Nanobody Mutations Against a Malassezia Glutaredoxin-Like Protein

The target is a glutaredoxin-like protein from the yeast Malassezia, with this sequence: MARALSSCAQKPHLTLFTGTHCSLCDDMKEVLDTVRLTTPFTLALYNIRDDSAPNVKHWRRKYQYDIPVLHVRWGAARSEDDYGTELVRHRAEAGALAEALLRSRPSESQPSRV

The site lies mostly on helices, with neighbouring loops at its edges. The binder is a 122-residue nanobody, which starts as: QVQLQESGGGLVQPGGSLRLSCAASGFTSSVYIMSWVRQAPGEGREWVSSIAVRSGLTYYDDSVKGRFTIARDNVKNTLYLLMDSLKSDDTAVYYCTTMRFSRSSYSSEPVWGQGTQVTVSS

Backbone model:
């Protein structure tokens, strides 16, 4: 039990806000594929053009002119629609994104080895 | 051009310790993060640990946290992974990797070492 909870807390969960026919969104997915080779995360896509998506009117209104927008959440979701905080939008460079992702962790585990 | 060479792998009993080294040559100030990734036979690659080059912040997968320590020696341009309390599940080829930034393309590409085998057998 405790080990499984620690695994969830240590791997960031990303939500990429996307839409259909979005070339910048496709570019961001390719960047994320590169980042995933060296830096861990889970990923969910949120299609702001899917009328059945949870709370879609809010996110469409917020991001319809700005997709792709990438959010990160560290730790367990506080609710079904906890998409964390914005990490980057529009475009990202893979190396810089990898560092930014790890830096976004809200608290460091202290290495207690001395 | 960045080149990475791992060393320090070997055969060890459960509970034992090893120190892996990754010598980096051609290193530039544009490298943001260095990582250890491992791969057991028939498995996908599994991230182990990372260190942010500029800040020195360290990050660990839950399965190794408290047992492994990542460190970097800026003078030698060497990345280390100190592995304690080794388990059979830690058996894998360990790769050192980084993202090399290219100013000409304004993008980064992964760079991988050849890997070093760690075997933990009871």
């Amino acid at each position: 039990m405790a080990r499984a909870l620690s695994s969830c807390a240590q791997k960031p969960h990303l939500t990429l806000f996307t839409g259909t026919h979005c070339s910048l969104c496709d570019d961001m997915k390719e960047v994320l594929d590169t980042v995933r080779l060296t830096t861990p995360f889970t990923l969910a896509l949120y299609n702001i053009r899917d009328d059945s998506a949870p709370n879609v009117k809010h996110w469409r209104r917020k991001y319809q002119y700005d997709i792709p927008v990438l959010h990160v959440r560290w730790g367990a979701a506080r609710s079904e629609d906890d998409y964390g905080t914005e990490l980057v939008r529009h475009r990202a460079e893979a190396g810089a994104l990898a560092e930014a992702l790890l830096r976004s962790r809200p608290s460091e585990s202290q290495p207690s080895r001395v | 051009q960045v080149q990475l060479q791992e060393s320090g792998g070997g055969l060890v009993q459960p509970g034992g310790s090893l120190r892996l080294s990754c010598a980096a040559s051609g290193f530039t100030s544009s490298v943001y993060i260095m990582s250890w990734v491992r791969q057991a036979p028939g498995e996908g690659r599994e991230w182990v640990s990372s260190i942010a080059v500029r800040s020195g912040l360290t990050y660990y997968d839950d399965s190794v946290k408290g047992r492994f320590t990542i460190a970097r020696d800026n003078v030698k341009n060497t990345l280390y992974l100190l592995m304690d309390s080794l388990k059979s599940d830690d058996t894998a080829v360990y790769y050192c990797t980084t993202m090399r930034f290219s100013r000409s393309s304004y993008s980064s590409e992964p760079v991988w070492g050849q890997g070093t085998q760690v075997t933990v057998s009871s």

Numbering runs sequentially along each chain, without an antibody scheme. The target's site includes one stretch from Thr34 to Pro40 and another from Glu93 to Arg105. Every structure and binding outcome here is computed; none is measured. Each trial is compared with the parent sequence, meaning the best design up to that point.

1. Problem: Binder Ser50, in CDR2, only grazes target Thr38 and Leu102. Would one anticipate S50F to bind less well than the parent sequence? Solution: Yes, weaker binding is predicted, and serine stays. The variant cannot be placed reliably on the target. A phenyl ring probably needs more room than this spot offers.

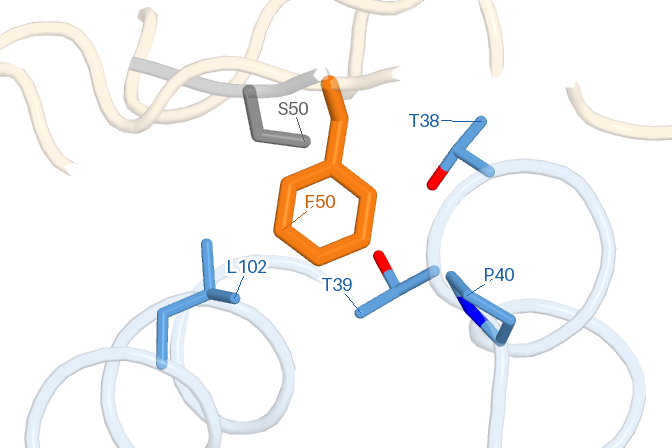
S50F is shown with the old side chain gray, the new one orange, and target Thr38, Thr39, Pro40 and Leu102 blue. Only one of the repeated predictions is pictured each time, with dashes for its possible hydrogen bonds; the text counts only contacts that most of the models share.

2. Problem: Binder Thr97, at the base of CDR3, rests against target Thr38. Would T97S hurt the binder's grip? Solution: Yes, it is predicted to weaken binding, so threonine remains. No dependable arrangement of the complex emerges. Serine keeps the hydroxyl but lacks the methyl group, which suggests that threonine's shape matters to the fit against Thr38.

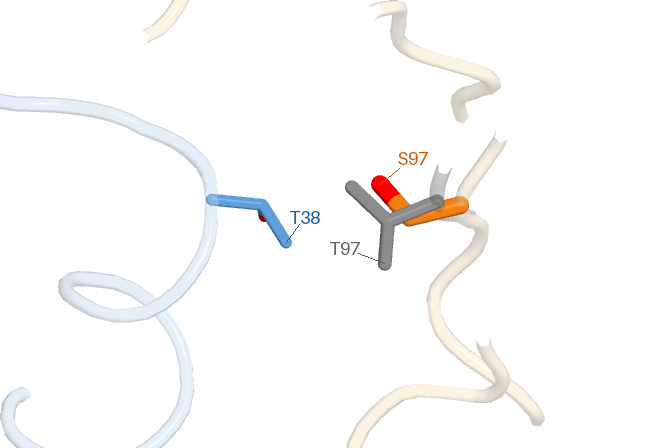
T97S is shown beside target Thr38.

3. Problem: Binder Phe101, in CDR3, lies against target Glu93. Is F101T one to keep or toss? Solution: Keep; predicted binding improves, and the mutation enters the parent sequence. Thr101 still meets Glu93, but the nanobody shifts. Binder Ile33 gains packing with target Ala98 and Glu99, and binder Trp47 with target Leu102. Binder Ser35 and Tyr59 lose their hydrogen bonds to the target backbone at Thr38 and Leu102 respectively, and Tyr59 leaves target Arg105. The smaller side chain may let the surfaces settle into a better fit.

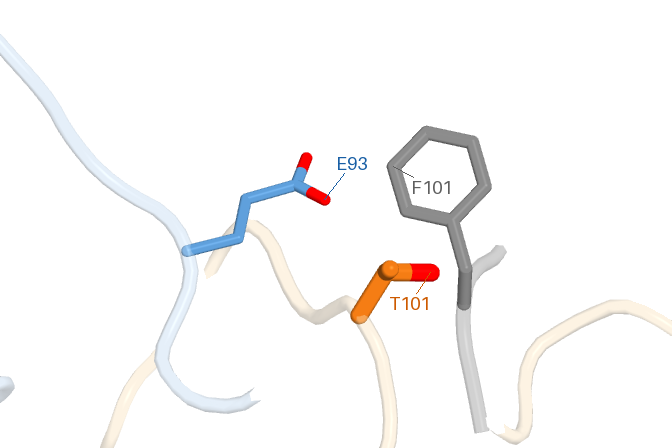
F101T is shown beside target Glu93.

4. Problem: Binder Tyr59, in CDR2, now lies across target Leu102, Arg103 and Glu108. Can Y59H out-bind the parent sequence? Solution: No, it is predicted to fall far short, and tyrosine stays. The variant's position on the target is uncertain. Histidine's ring is smaller and more polar, and probably covers Leu102 and the carbon chain of Arg103 less well.

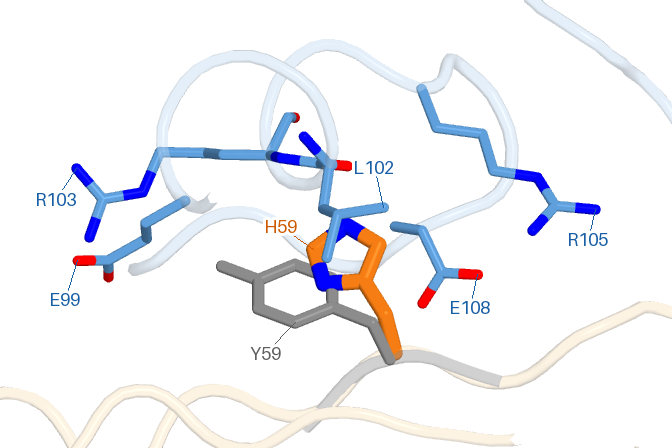
Y59H is laid onto the earlier design's pose, with target Glu99, Leu102, Arg103, Arg105 and Glu108.

5. Problem: Binder Thr58, in CDR2, just brushes target Glu108. Would dropping T58A from the panel mean missing a better binder? Solution: No, it is predicted to bind about the same, and the parent sequence stands. Ala58 makes only faint contact with target Glu108 and Ser112, so the threonine hydroxyl seems to contribute little.

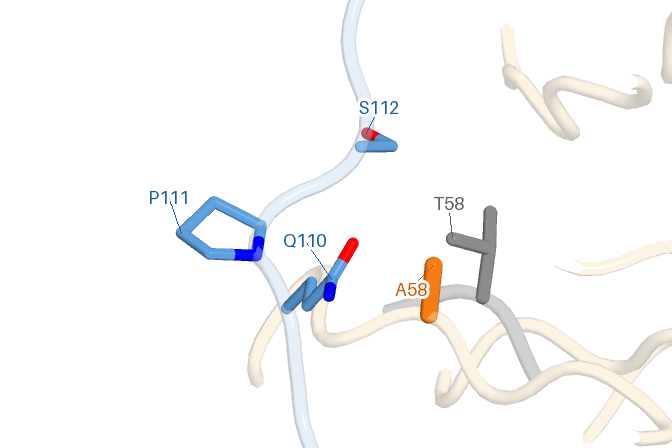
T58A is shown near target Gln110, Pro111 and Ser112.

6. Problem: Binder Tyr59 still covers target Leu102, Arg103 and Glu108. Would one anticipate weaker binding from Y59L? Solution: Yes, far weaker binding is predicted, and tyrosine is retained. The modelled complex is too uncertain to yield contacts. Since neither hydrophobic leucine nor aromatic histidine substitutes, the position probably needs tyrosine's broad ring, its hydroxyl, or both.

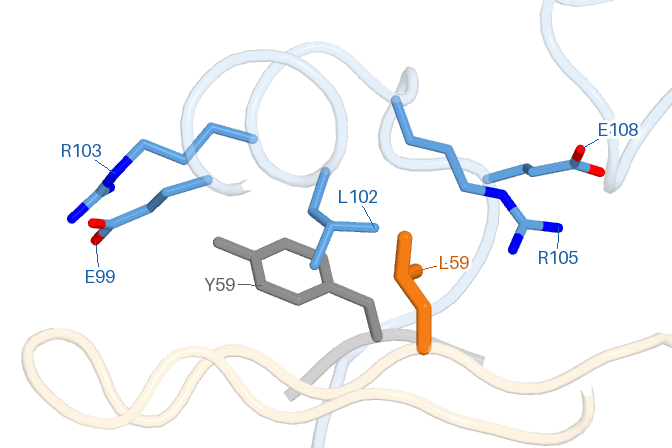
Y59L is shown with target Glu99, Leu102, Arg103, Arg105 and Glu108.

7. Problem: Binder Pro110, late in CDR3, sits against target Leu37 and Thr38. Would P110E loosen the binder's hold? Solution: Yes, predicted binding weakens greatly, so proline stays. The variant finds no convincing placement. Glutamate brings a charge to a largely nonpolar contact and removes proline's restraint on the backbone, and either could account for the loss.

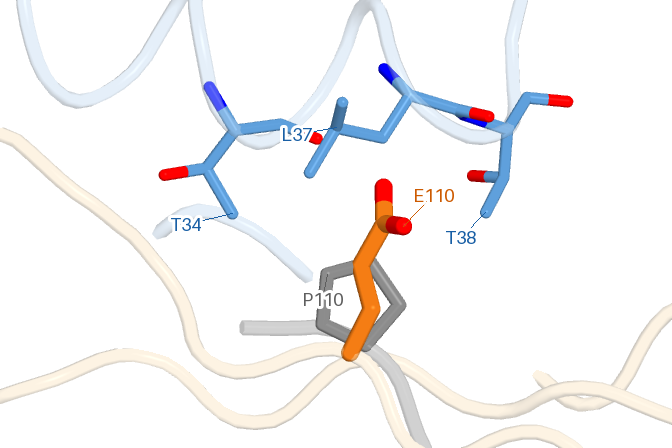
P110E is laid onto the earlier design's pose, with target Thr34, Leu37 and Thr38.

8. Problem: Binder Glu109, in CDR3, skims target Thr34. For binding, is E109S a keep or a toss? Solution: Either; predicted binding is essentially unaffected, and the parent sequence is unchanged. Ser109 touches Thr34 just as lightly, while binder Tyr106 loses its packing with target Glu30. Neither that contact nor the charge of Glu109 appears to matter much.

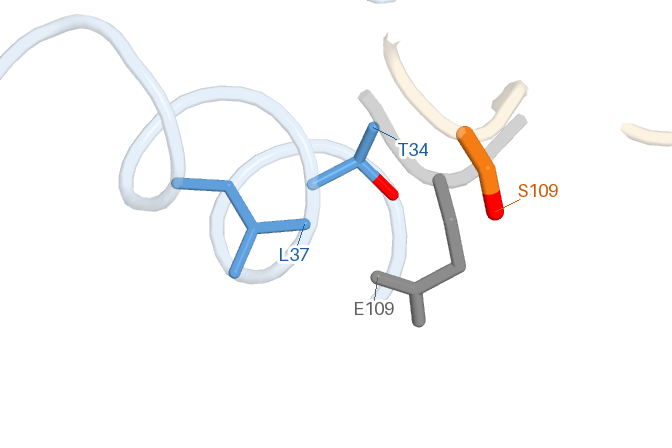
E109S is shown near target Thr34 and Leu37.

9. Problem: Binder Ser107, in CDR3, has no consistent contact with the target. Can S107K out-bind the parent sequence? Solution: Yes, by a wide predicted margin, and it is carried forward. Lys107 forms a salt bridge with target Glu30. Binder Ser108 gains packing with target Ala94, while binder Tyr59, Tyr106 and Pro110 lose theirs with target Glu108, Glu30 and Thr38 respectively. The likely benefit is that a long, positive side chain reaches a carboxylate that serine cannot.

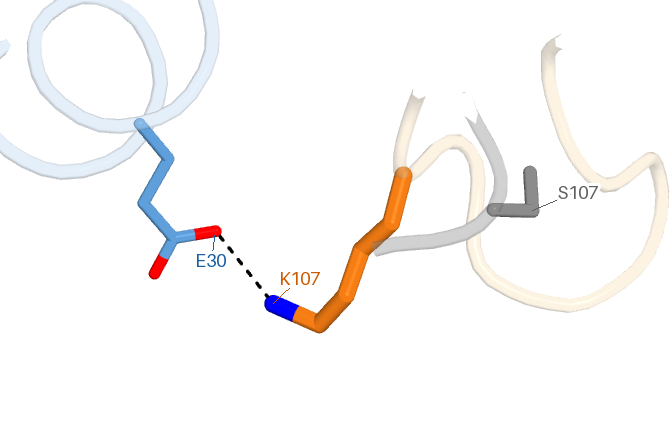
S107K is shown with target Glu30, the old binder laid onto the new pose.

10. Problem: Binder Thr97 remains against target Thr38. Would leaving out T97Y mean missing a better binder? Solution: No, leave it out; predicted binding declines sharply. Tyr97 reaches both Leu37 and Thr38 of the target, but binder Met99 loses its packing with target Thr38 and Gly95. The ring may crowd out this neighbour. With serine also disfavored, the space seems sized for threonine.

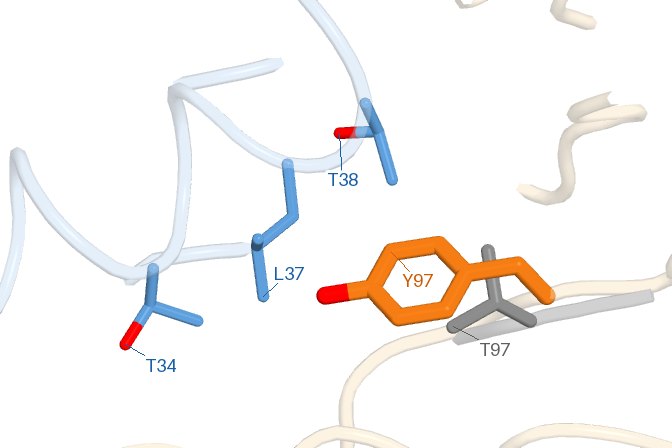
T97Y is shown with target Thr34, Leu37 and Thr38.

11. Problem: Binder Val31, in CDR1, makes no lasting contact with the target. Would one anticipate V31N to bind less well than the parent sequence? Solution: No, better binding is predicted, and the mutation is adopted. Asn31 has no lasting contact either. Binder Thr101 gains packing with target Gly95 and Ala96 as binder Tyr32 gives it up. Binder Pro110 regains target Thr38, and binder Ile33 leaves target Ala98. The effect may be an indirect adjustment of the loops, but the contacts do not establish a cause.

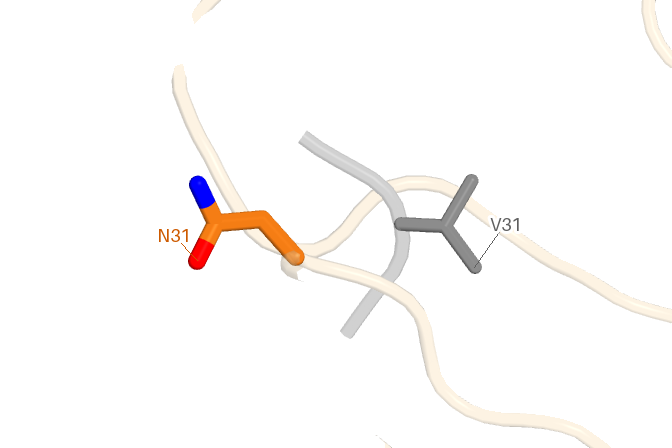
V31N is shown with the old binder laid onto the new pose and no target residue close enough to draw.

12. Problem: Binder Ser108, in CDR3, lightly touches target Thr34, Glu93, Ala94 and Gly95. Would S108V hurt the grip? Solution: Yes, it is predicted to weaken binding severely, and serine stays. The nanobody shifts, leaving Val108 brushing only Thr34 and bringing binder Asp62 near the similarly negative target Glu108. Branched valine is probably too bulky for the gap between the two target stretches.

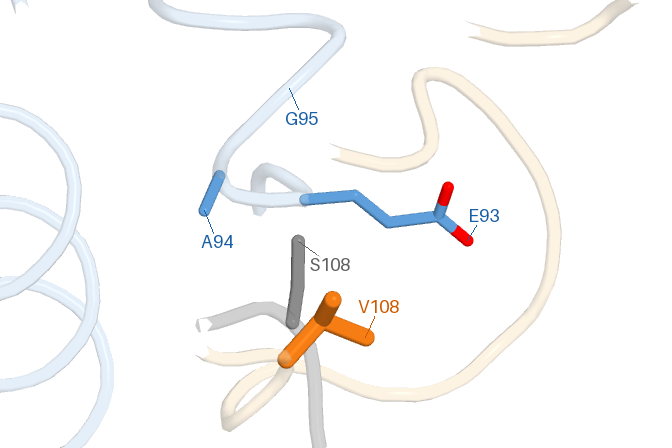
S108V is shown with target Glu93, Ala94 and Gly95.

13. Problem: Binder Arg100, in CDR3, has marginal contact with target Gly95 and Ala96. Keep R100N, or toss it? Solution: Either; computed binding is about the same, so the parent sequence retains arginine. Asn100 grazes the same residues, suggesting that arginine's length and charge do little here.

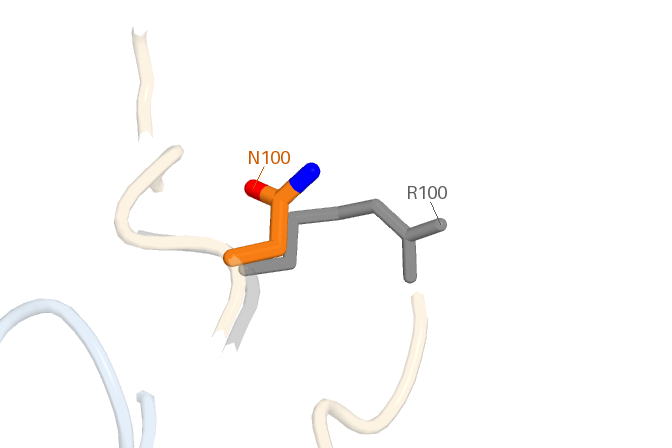
R100N is shown with no target residue close enough to draw.

14. Problem: Binder Thr101 now nestles against target Gly95 and Ala96. Can T101Y out-bind the parent sequence? Solution: No, its predicted binding falls far short, and threonine remains. Tyr101 keeps the Gly95 contact and hydrogen-bonds to target Glu99. Target Arg3 also meets the binder's framework, forming a salt bridge with Glu46 and a hydrogen bond with the Asp89 backbone while approaching the like-charged Arg38. New polar contacts need not mean improvement: the large ring probably fits poorly against the target's helix.

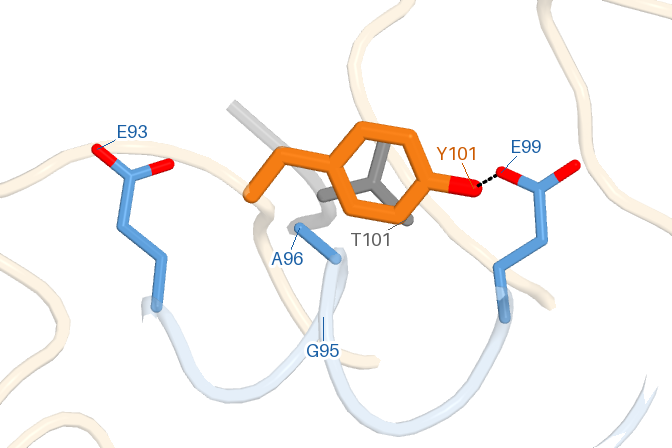
T101Y is shown with target Glu93, Gly95, Ala96 and Glu99.

15. Problem: With binder Thr101 still against target Gly95 and Ala96, would dropping T101M mean missing a better binder? Solution: No, drop it; predicted binding declines steeply. The nanobody moves, and Met101 merely grazes target Glu93. Phenylalanine, tyrosine and methionine all rank below threonine, which points to excess size as the shared difficulty.

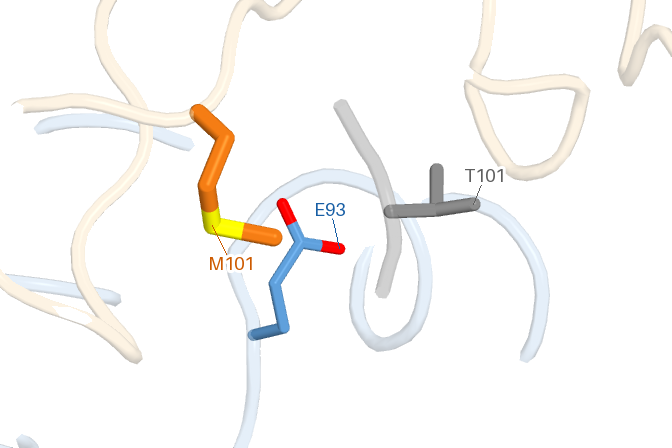
T101M is shown with target Glu93, the old binder laid onto the new pose.

16. Problem: Binder Ser108 still skims target Thr34, Glu93, Ala94 and Gly95. Would one anticipate S108G to bind less well than the parent sequence? Solution: No, comparable binding is predicted, and serine is kept. Gly108 lightly touches Thr34 and Ala94. Set beside the valine result, this suggests that smallness matters more here than the hydroxyl.

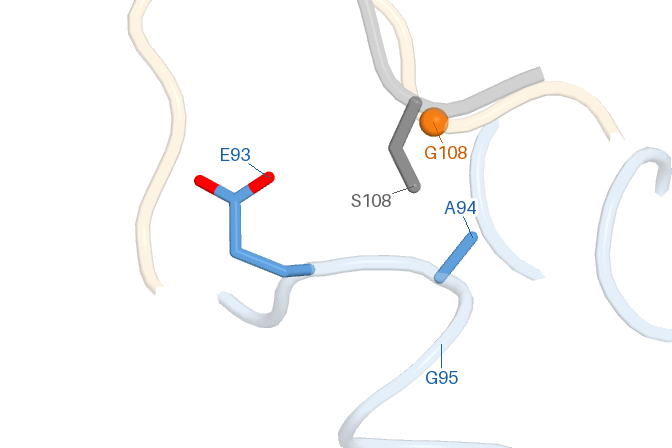
S108G is shown with target Glu93, Ala94 and Gly95.

The best design overall carries F101T, S107K and V31N. It is predicted to bind far better than the start, with a confidently modelled interface. Its sequence is: QVQLQESGGGLVQPGGSLRLSCAASGFTSSNYIMSWVRQAPGEGREWVSSIAVRSGLTYYDDSVKGRFTIARDNVKNTLYLLMDSLKSDDTAVYYCTTMRTSRSSYKSEPVWGQGTQVTVSS

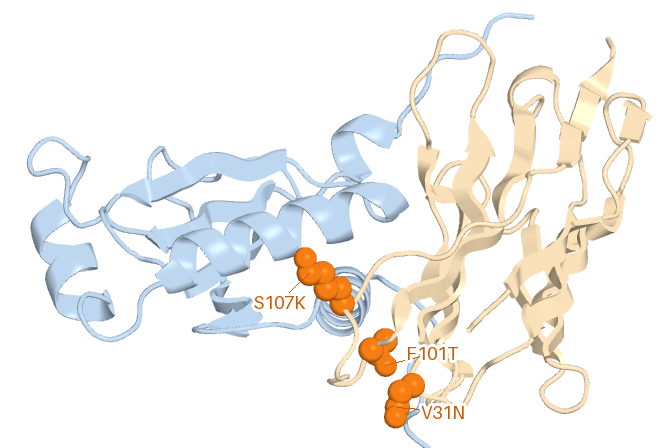
The final complex is shown with the target pale blue, the binder pale orange, and side chains that differ from the start as orange spheres.

What does this target want from a binder? The predictions favor close, largely nonpolar packing on both stretches. Around target Leu37 and Thr38, the binder supplies Thr97, Pro110 and framework Trp112, while its Trp47 spans target Thr38, Pro40 and Leu102. Along the other stretch, binder Met99 and Thr101 cover target Ala94 to Ala96, binder Ile33 and Ala52 meet target Glu99, and binder Tyr59 lies on target Leu102 and Arg103. Binder Asp62 adds a salt bridge to target Arg105.

Among the binder residues tried, the predictions favor tyrosine at 59, compact threonines at 97 and 101, proline at 110, and small residues at 50 and 108. They also favor asparagine at 31, for unclear reasons, and lysine at 107, probably to pair with target Glu30, although that bridge is not among the final model's main contacts. Binder positions 58, 100 and 109 tolerate the smaller residues tested. The predictions argue against adding bulk at 50, 97, 101 or 108, trimming Tyr59 or Thr97, and putting an acidic residue in place of Pro110.